Design review of a minibinder against a MarR family regulator

A tryptophan on a helix near the target's N terminus, with a methionine and an isoleucine beside it, was the landmark of this binding site. From that hydrophobic patch the site ran along the helix to a surface rich in arginine. The target was a MarR family transcriptional regulator from Actinomycetota, possibly just one domain of it, and the binder was a 65-residue minibinder with two helices joined by a loop.

Target sequence: MRNEPEPNWLDDEEMDAWIQVAILLSRLPHALDAQLLRDAQLTHFEYEVLASLSEAPDRTLRMSTLAELANGSLSRLSHVVTRLEKREWVQRRPCPEDGRYTNASLTGAGWDKVVETAPGYAANVRELVVDRLSRAQLRQLAAIGRRINGIPPGSRQPTAYRSSTTPDSKARD

Starting binder sequence: SKRLEKALELYEEFVENFEEQVEDVLNSPAFTDEEARYIVEEKFEDFEYVTRIFFDIFEQLEKKQ

Predicted starting complex, target first:
């Protein structure tokens, strides 16, 4: 090679795609927070924690599992869980199988908060993303997302943003 | 270039949205001062992350001109 190699810059189509991703990163987190702050006095991350617990067996997850929502930042998660505990929506307790670990559990009041909040959140997600796409585009978006994230086909999908009206909750009204 | 100008407009919108949301959190009666501070700190971390992405885009678009 007689010349120094150039960086492998993005071409025009690649840059256009990357810019659209950057726009989504700038607009979606803001729009999700705005709706939840207005309607439920929650941040999006607080809602994700509550929703994840609501979908979990016995409404309980280990703190380390919940930290995956914050890219493994236990410090960020702990601040949020402390706020949710003060509002009596979440409780922390030692893990019964190994006391070195801490579990977080959704309380009855926390469950009620999820049930109250989920319909508005789902409507916002539809307005921001889902209803703007054809069914083919929606399937392509899911496939693109799994490929970029390295998720094999057929893997279980995240459920943090789904409705809290799952059948079992109705037995305890 | 037009692409660079468009990217700059989008980034300015992002900055404006960030500032508005910070103000909304700070003025909300739903949060104590301590809670609002932590929320704003998290938003600022996200703001810095997105800002870096846009600046990398700006640099590449400027070099291709």
């Amino acid at each position: 090679m007689r010349n120094e190699p150039e960086p492998n810059w993005l071409d025009d189509e690649e840059m256009d795609a990357w810019i659209q991703v950057a726009i989504l990163l700038s607009r979606l987190p803001h729009a999700l927070d705005a709706q939840l702050l207005r309607d439920a006095q929650l941040t999006h991350f607080e809602y994700e924690v509550l929703a994840s617990l609501s979908e979990a067996p016995d409404r309980t997850l280990r703190m380390s599992t919940l930290a995956e929502l914050a890219n493994g930042s236990l410090s960020r998660l702990s601040h949020v869980v402390t706020r949710l505990e003060k509002r009596e929506w979440v409780q922390r307790r030692p893990c019964p199988e190994d006391g070195r670990y801490t579990n977080a559990s959704l309380t009855g009041a926390g469950w009620d908060k999820v049930v109250e909040t989920a319909p508005g959140y789902a409507a916002n997600v539809r307005e921001l993303v889902v209803d703007r796409l054809s069914r083919a585009q929606l399937r392509q978006l899911a496939a693109i997302g799994r490929r970029i994230n390295g998720i094999p086909p057929g893997s279980r999908q995240p459920t943090a943003y789904r409705s809290s009206t799952t059948p079992d909750s109705k037995a305890r009204d | 270039s037009k692409r660079l100008e468009k990217a700059l407009e989008l980034y300015e919108e992002f900055v404006e949205n960030f500032e508005e949301q910070v103000e909304d959190v700070l003025n909300s009666p739903a949060f104590t001062d301590e809670e609002a501070r932590y929320i704003v700190e998290e938003k600022f971390e996200d703001f810095e992350y997105v800002t870096r992405i846009f600046f990398d885009i700006f640099e590449q678009l400027e070099k291709k001109q």

All structures here were computed, and the effect of each substitution was judged from the predicted interface, with nothing measured. Each design made one substitution in the best design so far and was compared with it.

The first design carried D24M in the binder's first helix, where the aspartate had no lasting contact with the target. It came out behind in the prediction. The methionine reached target L37 and R38, while binder R3, far away, lost its salt bridge to target D16. The added hydrophobic contact may have been worth less than an acid near an arginine.

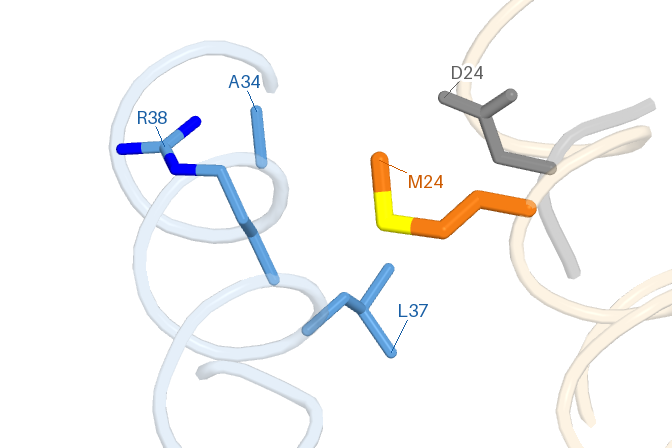
D24M beside target A34, L37 and R38, with the old side chain gray, the new one orange and target residues blue, as in all the close-ups. These views use one predicted model apiece and draw its polar contacts as dashes; the description keeps to bonds found in a majority of the models.

Q60E changed a glutamine near the end of the second helix that rested against target W9 and M15. The predicted effect was negative. Glutamate kept both contacts, but the salt bridges from binder R3 to target D16 and from binder E35 to target R87 disappeared. Since the two side chains are nearly the same shape, charge was the likely cause: this stretch of the target includes the acids D11 and D12.

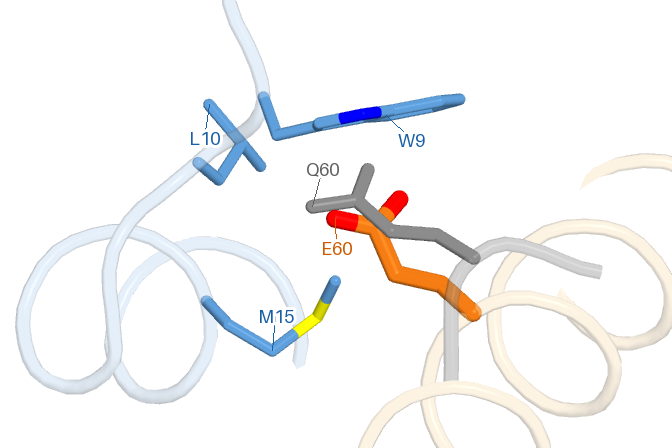
Q60E with target W9, L10 and M15.

Q60D put a shorter acid in place of the same glutamine, against target W9 and M15. This design also fell behind in the prediction. Aspartate touched only M15, and the backbone hydrogen bond from binder A30 to target R87 was lost. It probably shared glutamate's unsuitable charge while having less reach.

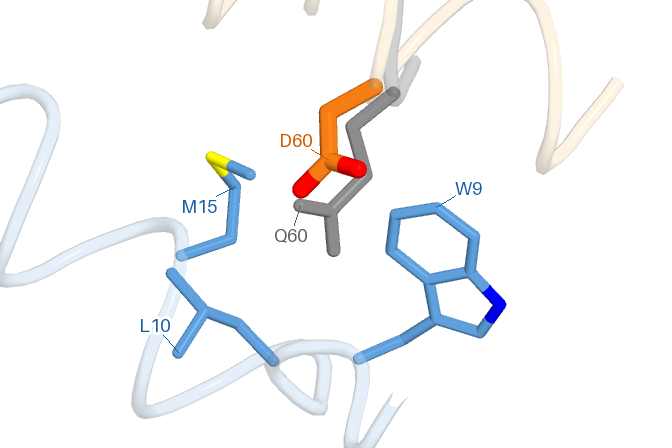
Q60D with target W9, L10 and M15.

R3Q, at the start of the first helix, replaced an arginine that formed salt bridges with target D12 and D16 and lay against I19. The prediction was essentially unchanged, and the arginine was retained. Glutamine hydrogen-bonded to the backbone of target D12 and touched M15, while binder E35 lost its bridge to target R87 and binder F54 left target S26. A neutral polar side chain apparently served about as well as a positive one here.

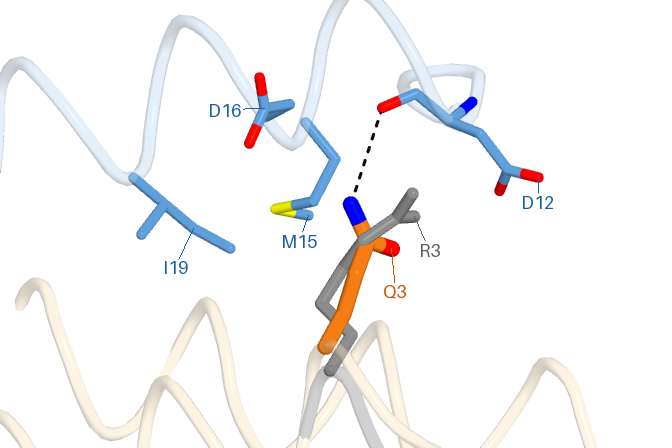
R3Q with target D12, M15, D16 and I19.

E42R reversed the charge of a second-helix glutamate that lay along target R76 and formed a salt bridge with it. Its predicted effect was negative. The new arginine still touched R76, bringing positive charges close together, and repulsion was the likely cost. Binder A30 and E35 also lost their bonds to target R87 and binder L61 left target M15, although the backbones of binder N17 and A30 gained hydrogen bonds to target H30 and R83, respectively.

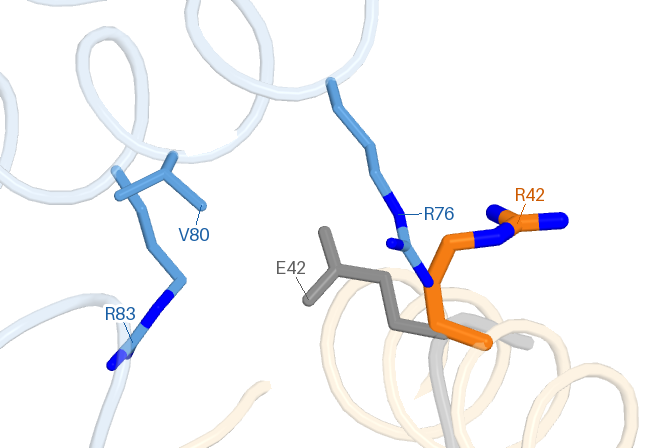
E42R with target R76, V80 and R83.

Q60Y placed an aromatic ring where the glutamine had met target W9 and M15. The design came out far behind in the prediction. Tyrosine lay against M15 and I19 and no longer touched W9. Binder R3 lost its contacts with target D12 and I19, and binder E35 its bridge to target R87. The ring may have intruded on the space R3 used and shifted the binder's pose.

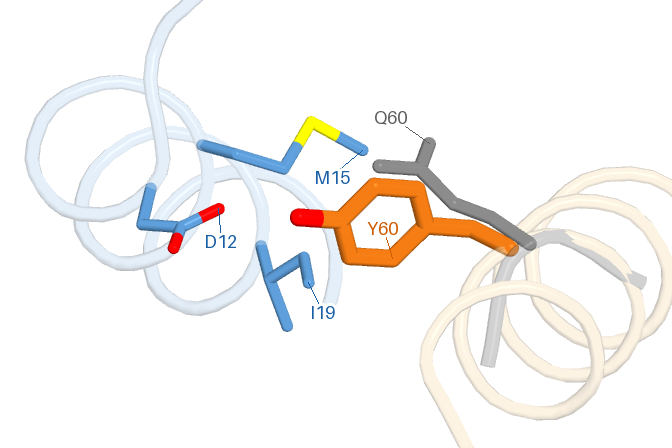
Q60Y with target D12, M15 and I19, the old binder laid onto the new pose.

Q60I exchanged that glutamine, with its contacts to target W9 and M15, for a branched hydrophobic residue. The predicted effect was strongly negative. Isoleucine touched M15 alone, binder R3 came away from target D16 and I19, and binder A30 lost its hydrogen bond to target R87. Taken together, the variants suggested that position 60 suited a flexible, polar, uncharged side chain.

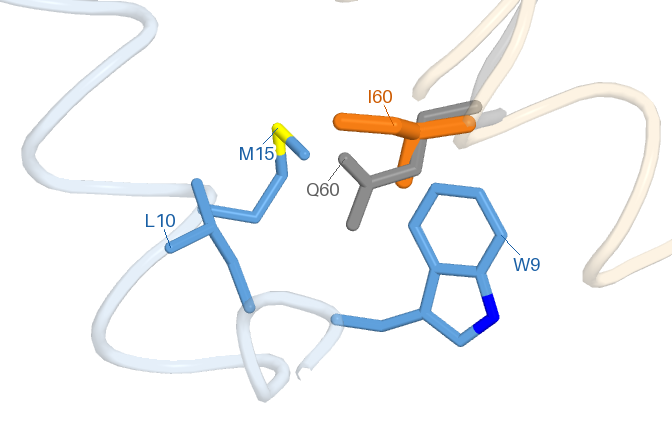
Q60I with target W9, L10 and M15.

I57Y enlarged a second-helix isoleucine that sat among target M15, W18 and I19. It landed far behind in the prediction. The binder could no longer be placed on the target with confidence, so no new contacts could be trusted. A plausible reading was that the patch lacked room for a long, rigid ring with a polar tip.

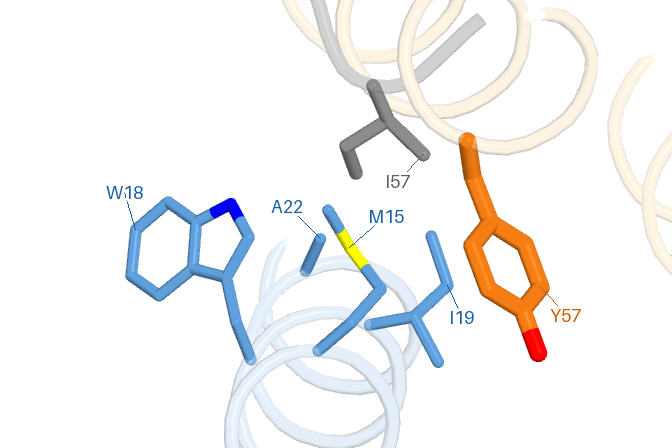
I57Y with target M15, W18, I19 and A22.

N17E altered an asparagine in the middle of the first helix that leaned on target H30. The predicted effect was negative. Glutamate only grazed target R27 and H30; binder F14 picked up contact with H30, and binder I57 lost target M15. The longer acid seemed to give up a close fit without gaining a salt bridge to R27, which binder E13 had been pairing with.

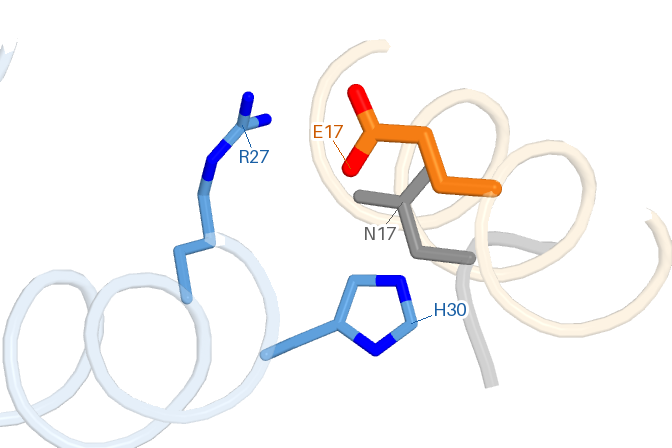
N17E with target R27 and H30.

K43H replaced a second-helix lysine that formed a salt bridge with target D33. It came out ahead in the prediction and became the best design so far. Histidine made only glancing contact with D33, but binder Q21 moved its hydrogen bond from the backbone of target H30 to D33, and binder E35 switched its salt bridge from target R87 to K86. The gain may have come from the shorter side chain making room for this rearrangement.

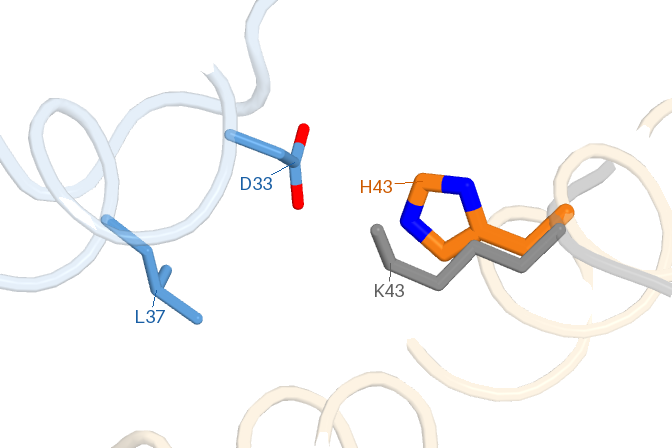
K43H with target D33 and L37.

L61D, made with K43H in place, changed a leucine near the binder's C terminus that touched target M15. The predicted effect was large and negative. Aspartate held no steady contact with the target, and binder K64 lost its hydrogen bond to the backbone of target L10, although binder R3 now reached M15. Removing hydrophobic cover and adding a charge near the target's acids probably both hurt, and aspartate is also a poor helix former.

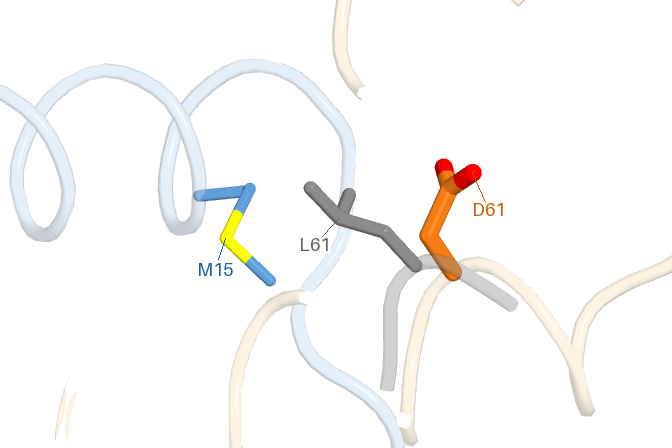
L61D with target M15.

L10I swapped the binder's first-helix leucine, which rested on target I23, for its isomer. The predicted effect was positive, and the best design so far now carried K43H + L10I. Isoleucine rested on the same residue and nothing changed elsewhere, so the contacts did not explain the gain. A closer match of shape was one possibility.

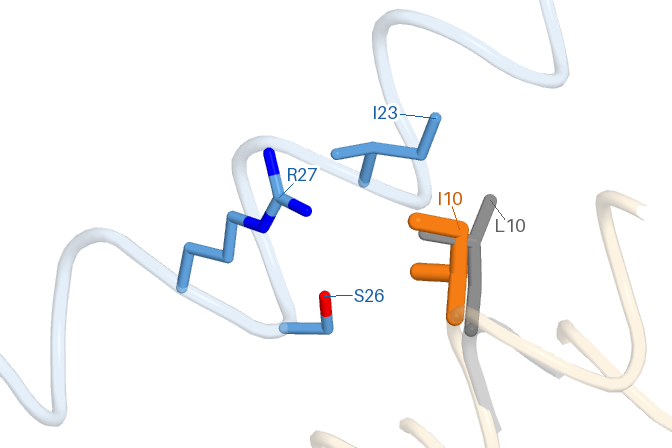
Binder L10I with target I23, S26 and R27.

Q60E was tried again on this new background, where the glutamine touched only target M15. It came out behind in the prediction once more. Glutamate kept M15, added target W9 and hydrogen-bonded to the backbone of target L10. That these extra contacts did not help supported the inference that negative charge was unwelcome here.

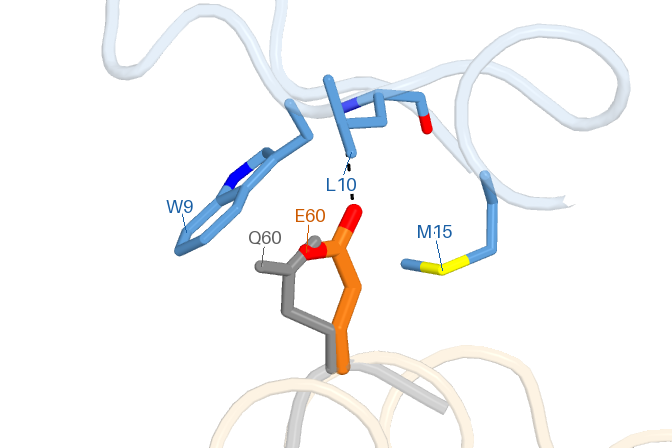
Q60E on the K43H + L10I background, with target W9, L10 and M15.

E35A shortened a glutamate early in the second helix that lay against target R83 and formed a salt bridge with K86. The design dropped far behind in the prediction. Alanine still touched R83, but the bridge was gone, as was the hydrogen bond from binder A30 to target R87. The acid probably helped hold the loop end of the binder against this basic cluster.

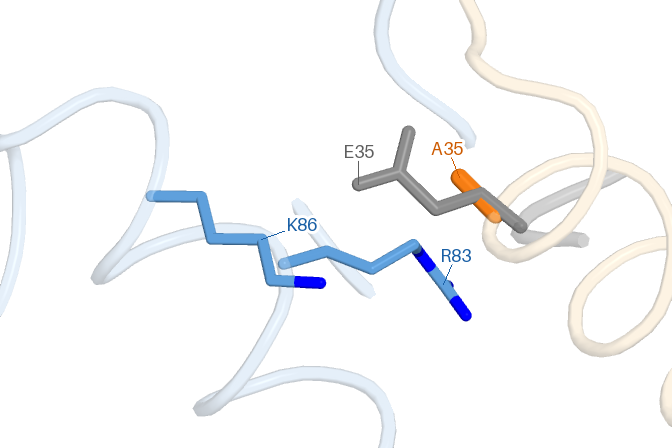
E35A with target R83 and K86.

E42Y put tyrosine in place of the glutamate that touched and paired with target R76. The predicted effect was neutral, and the glutamate stayed. The ring lay against R76, while binder A30 moved its hydrogen bond from target R87 to R83. Binder F31 gained contact with R83 and E35 a salt bridge to it, as binder I39 lost touch with it. Aromatic rings pair well with arginine, which, along with these shifts, may have offset the lost bridge.

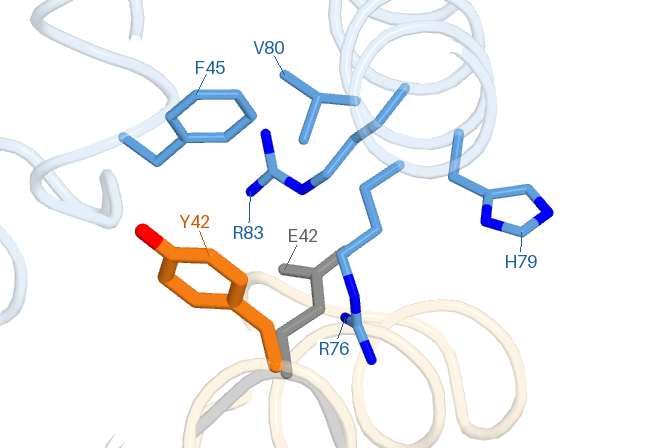
E42Y with target F45, R76, H79, V80 and R83.

I10W brought a much larger side chain to the binder position that rested on target I23. It came out behind in the prediction. Tryptophan covered target I19 as well as I23, so the contacts gave no clear reason. With isoleucine ahead of both leucine and tryptophan, shape appeared to matter more than area covered.

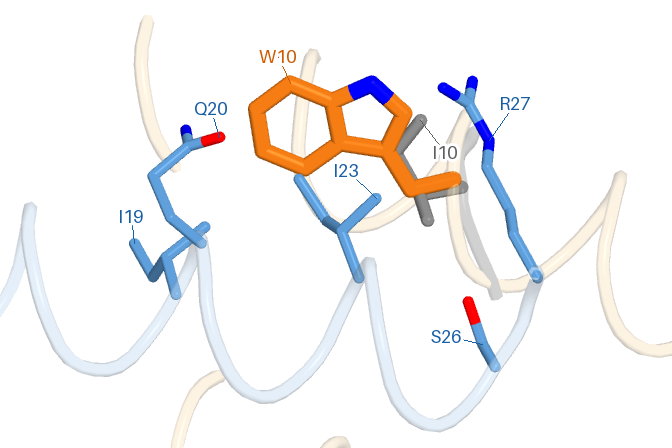
Binder I10W with target I19, Q20, I23, S26 and R27.

I57T made the isoleucine among target M15, W18 and I19 smaller and more polar. The predicted effect was strongly negative. Threonine kept M15 and hydrogen-bonded to W18, but no longer packed against W18 or I19. Binder H43 gained a hydrogen bond to target D33 and binder L61 touched target M15, without making up the loss. Together with I57Y, this suggested that the patch needed a nonpolar side chain of about isoleucine's size.

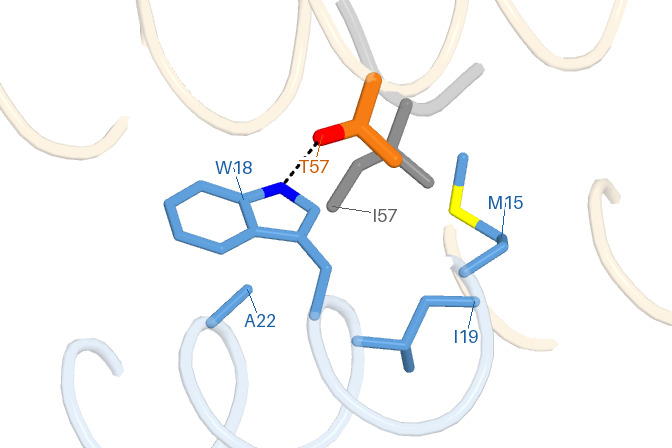
I57T with target M15, W18, I19 and A22.

The best design overall was K43H + L10I, which came out far ahead of the starting binder in the prediction and had a confidently modelled interface.

Final binder sequence: SKRLEKALEIYEEFVENFEEQVEDVLNSPAFTDEEARYIVEEHFEDFEYVTRIFFDIFEQLEKKQ

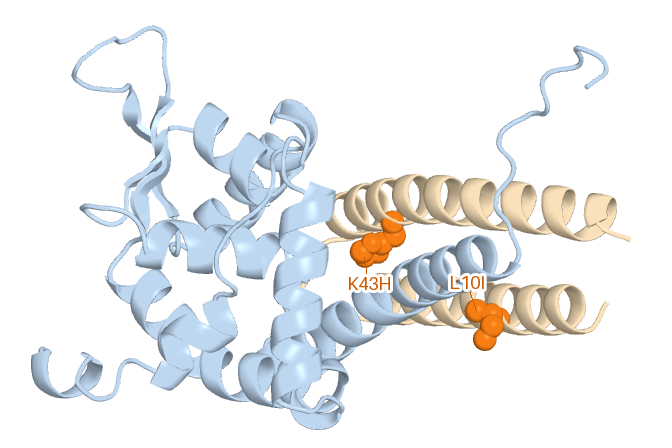
The final complex, with the target pale blue, the binder pale orange and the side chains changed from the start as orange spheres.

For this target, the predictions favored medium-sized aliphatic side chains along the hydrophobic helix face: isoleucine at binder 57 against target M15, W18 and I19, and isoleucine at binder 10 against target I23. Binder V50, I53 and F54 completed that face in the model but were never varied. Nearby, glutamine was preferred at binder 60 and leucine over aspartate at 61, although L61 had no steady contact in the final model. Binder 3 accepted arginine or glutamine.

Toward the other end, the predictions favored an acid at binder 35 facing target R83, K86 and R87, and glutamate or tyrosine at binder 42 against target R76, which also paired with binder D46 in the final model. Histidine was preferred to lysine at binder 43, with binder Q21 bonding to target D33. They disfavored aromatic bulk at binder 10, 57 and 60, threonine at 57, isoleucine at 60, methionine at 24, acids at 17, 60 and 61, and a positive charge beside target R76.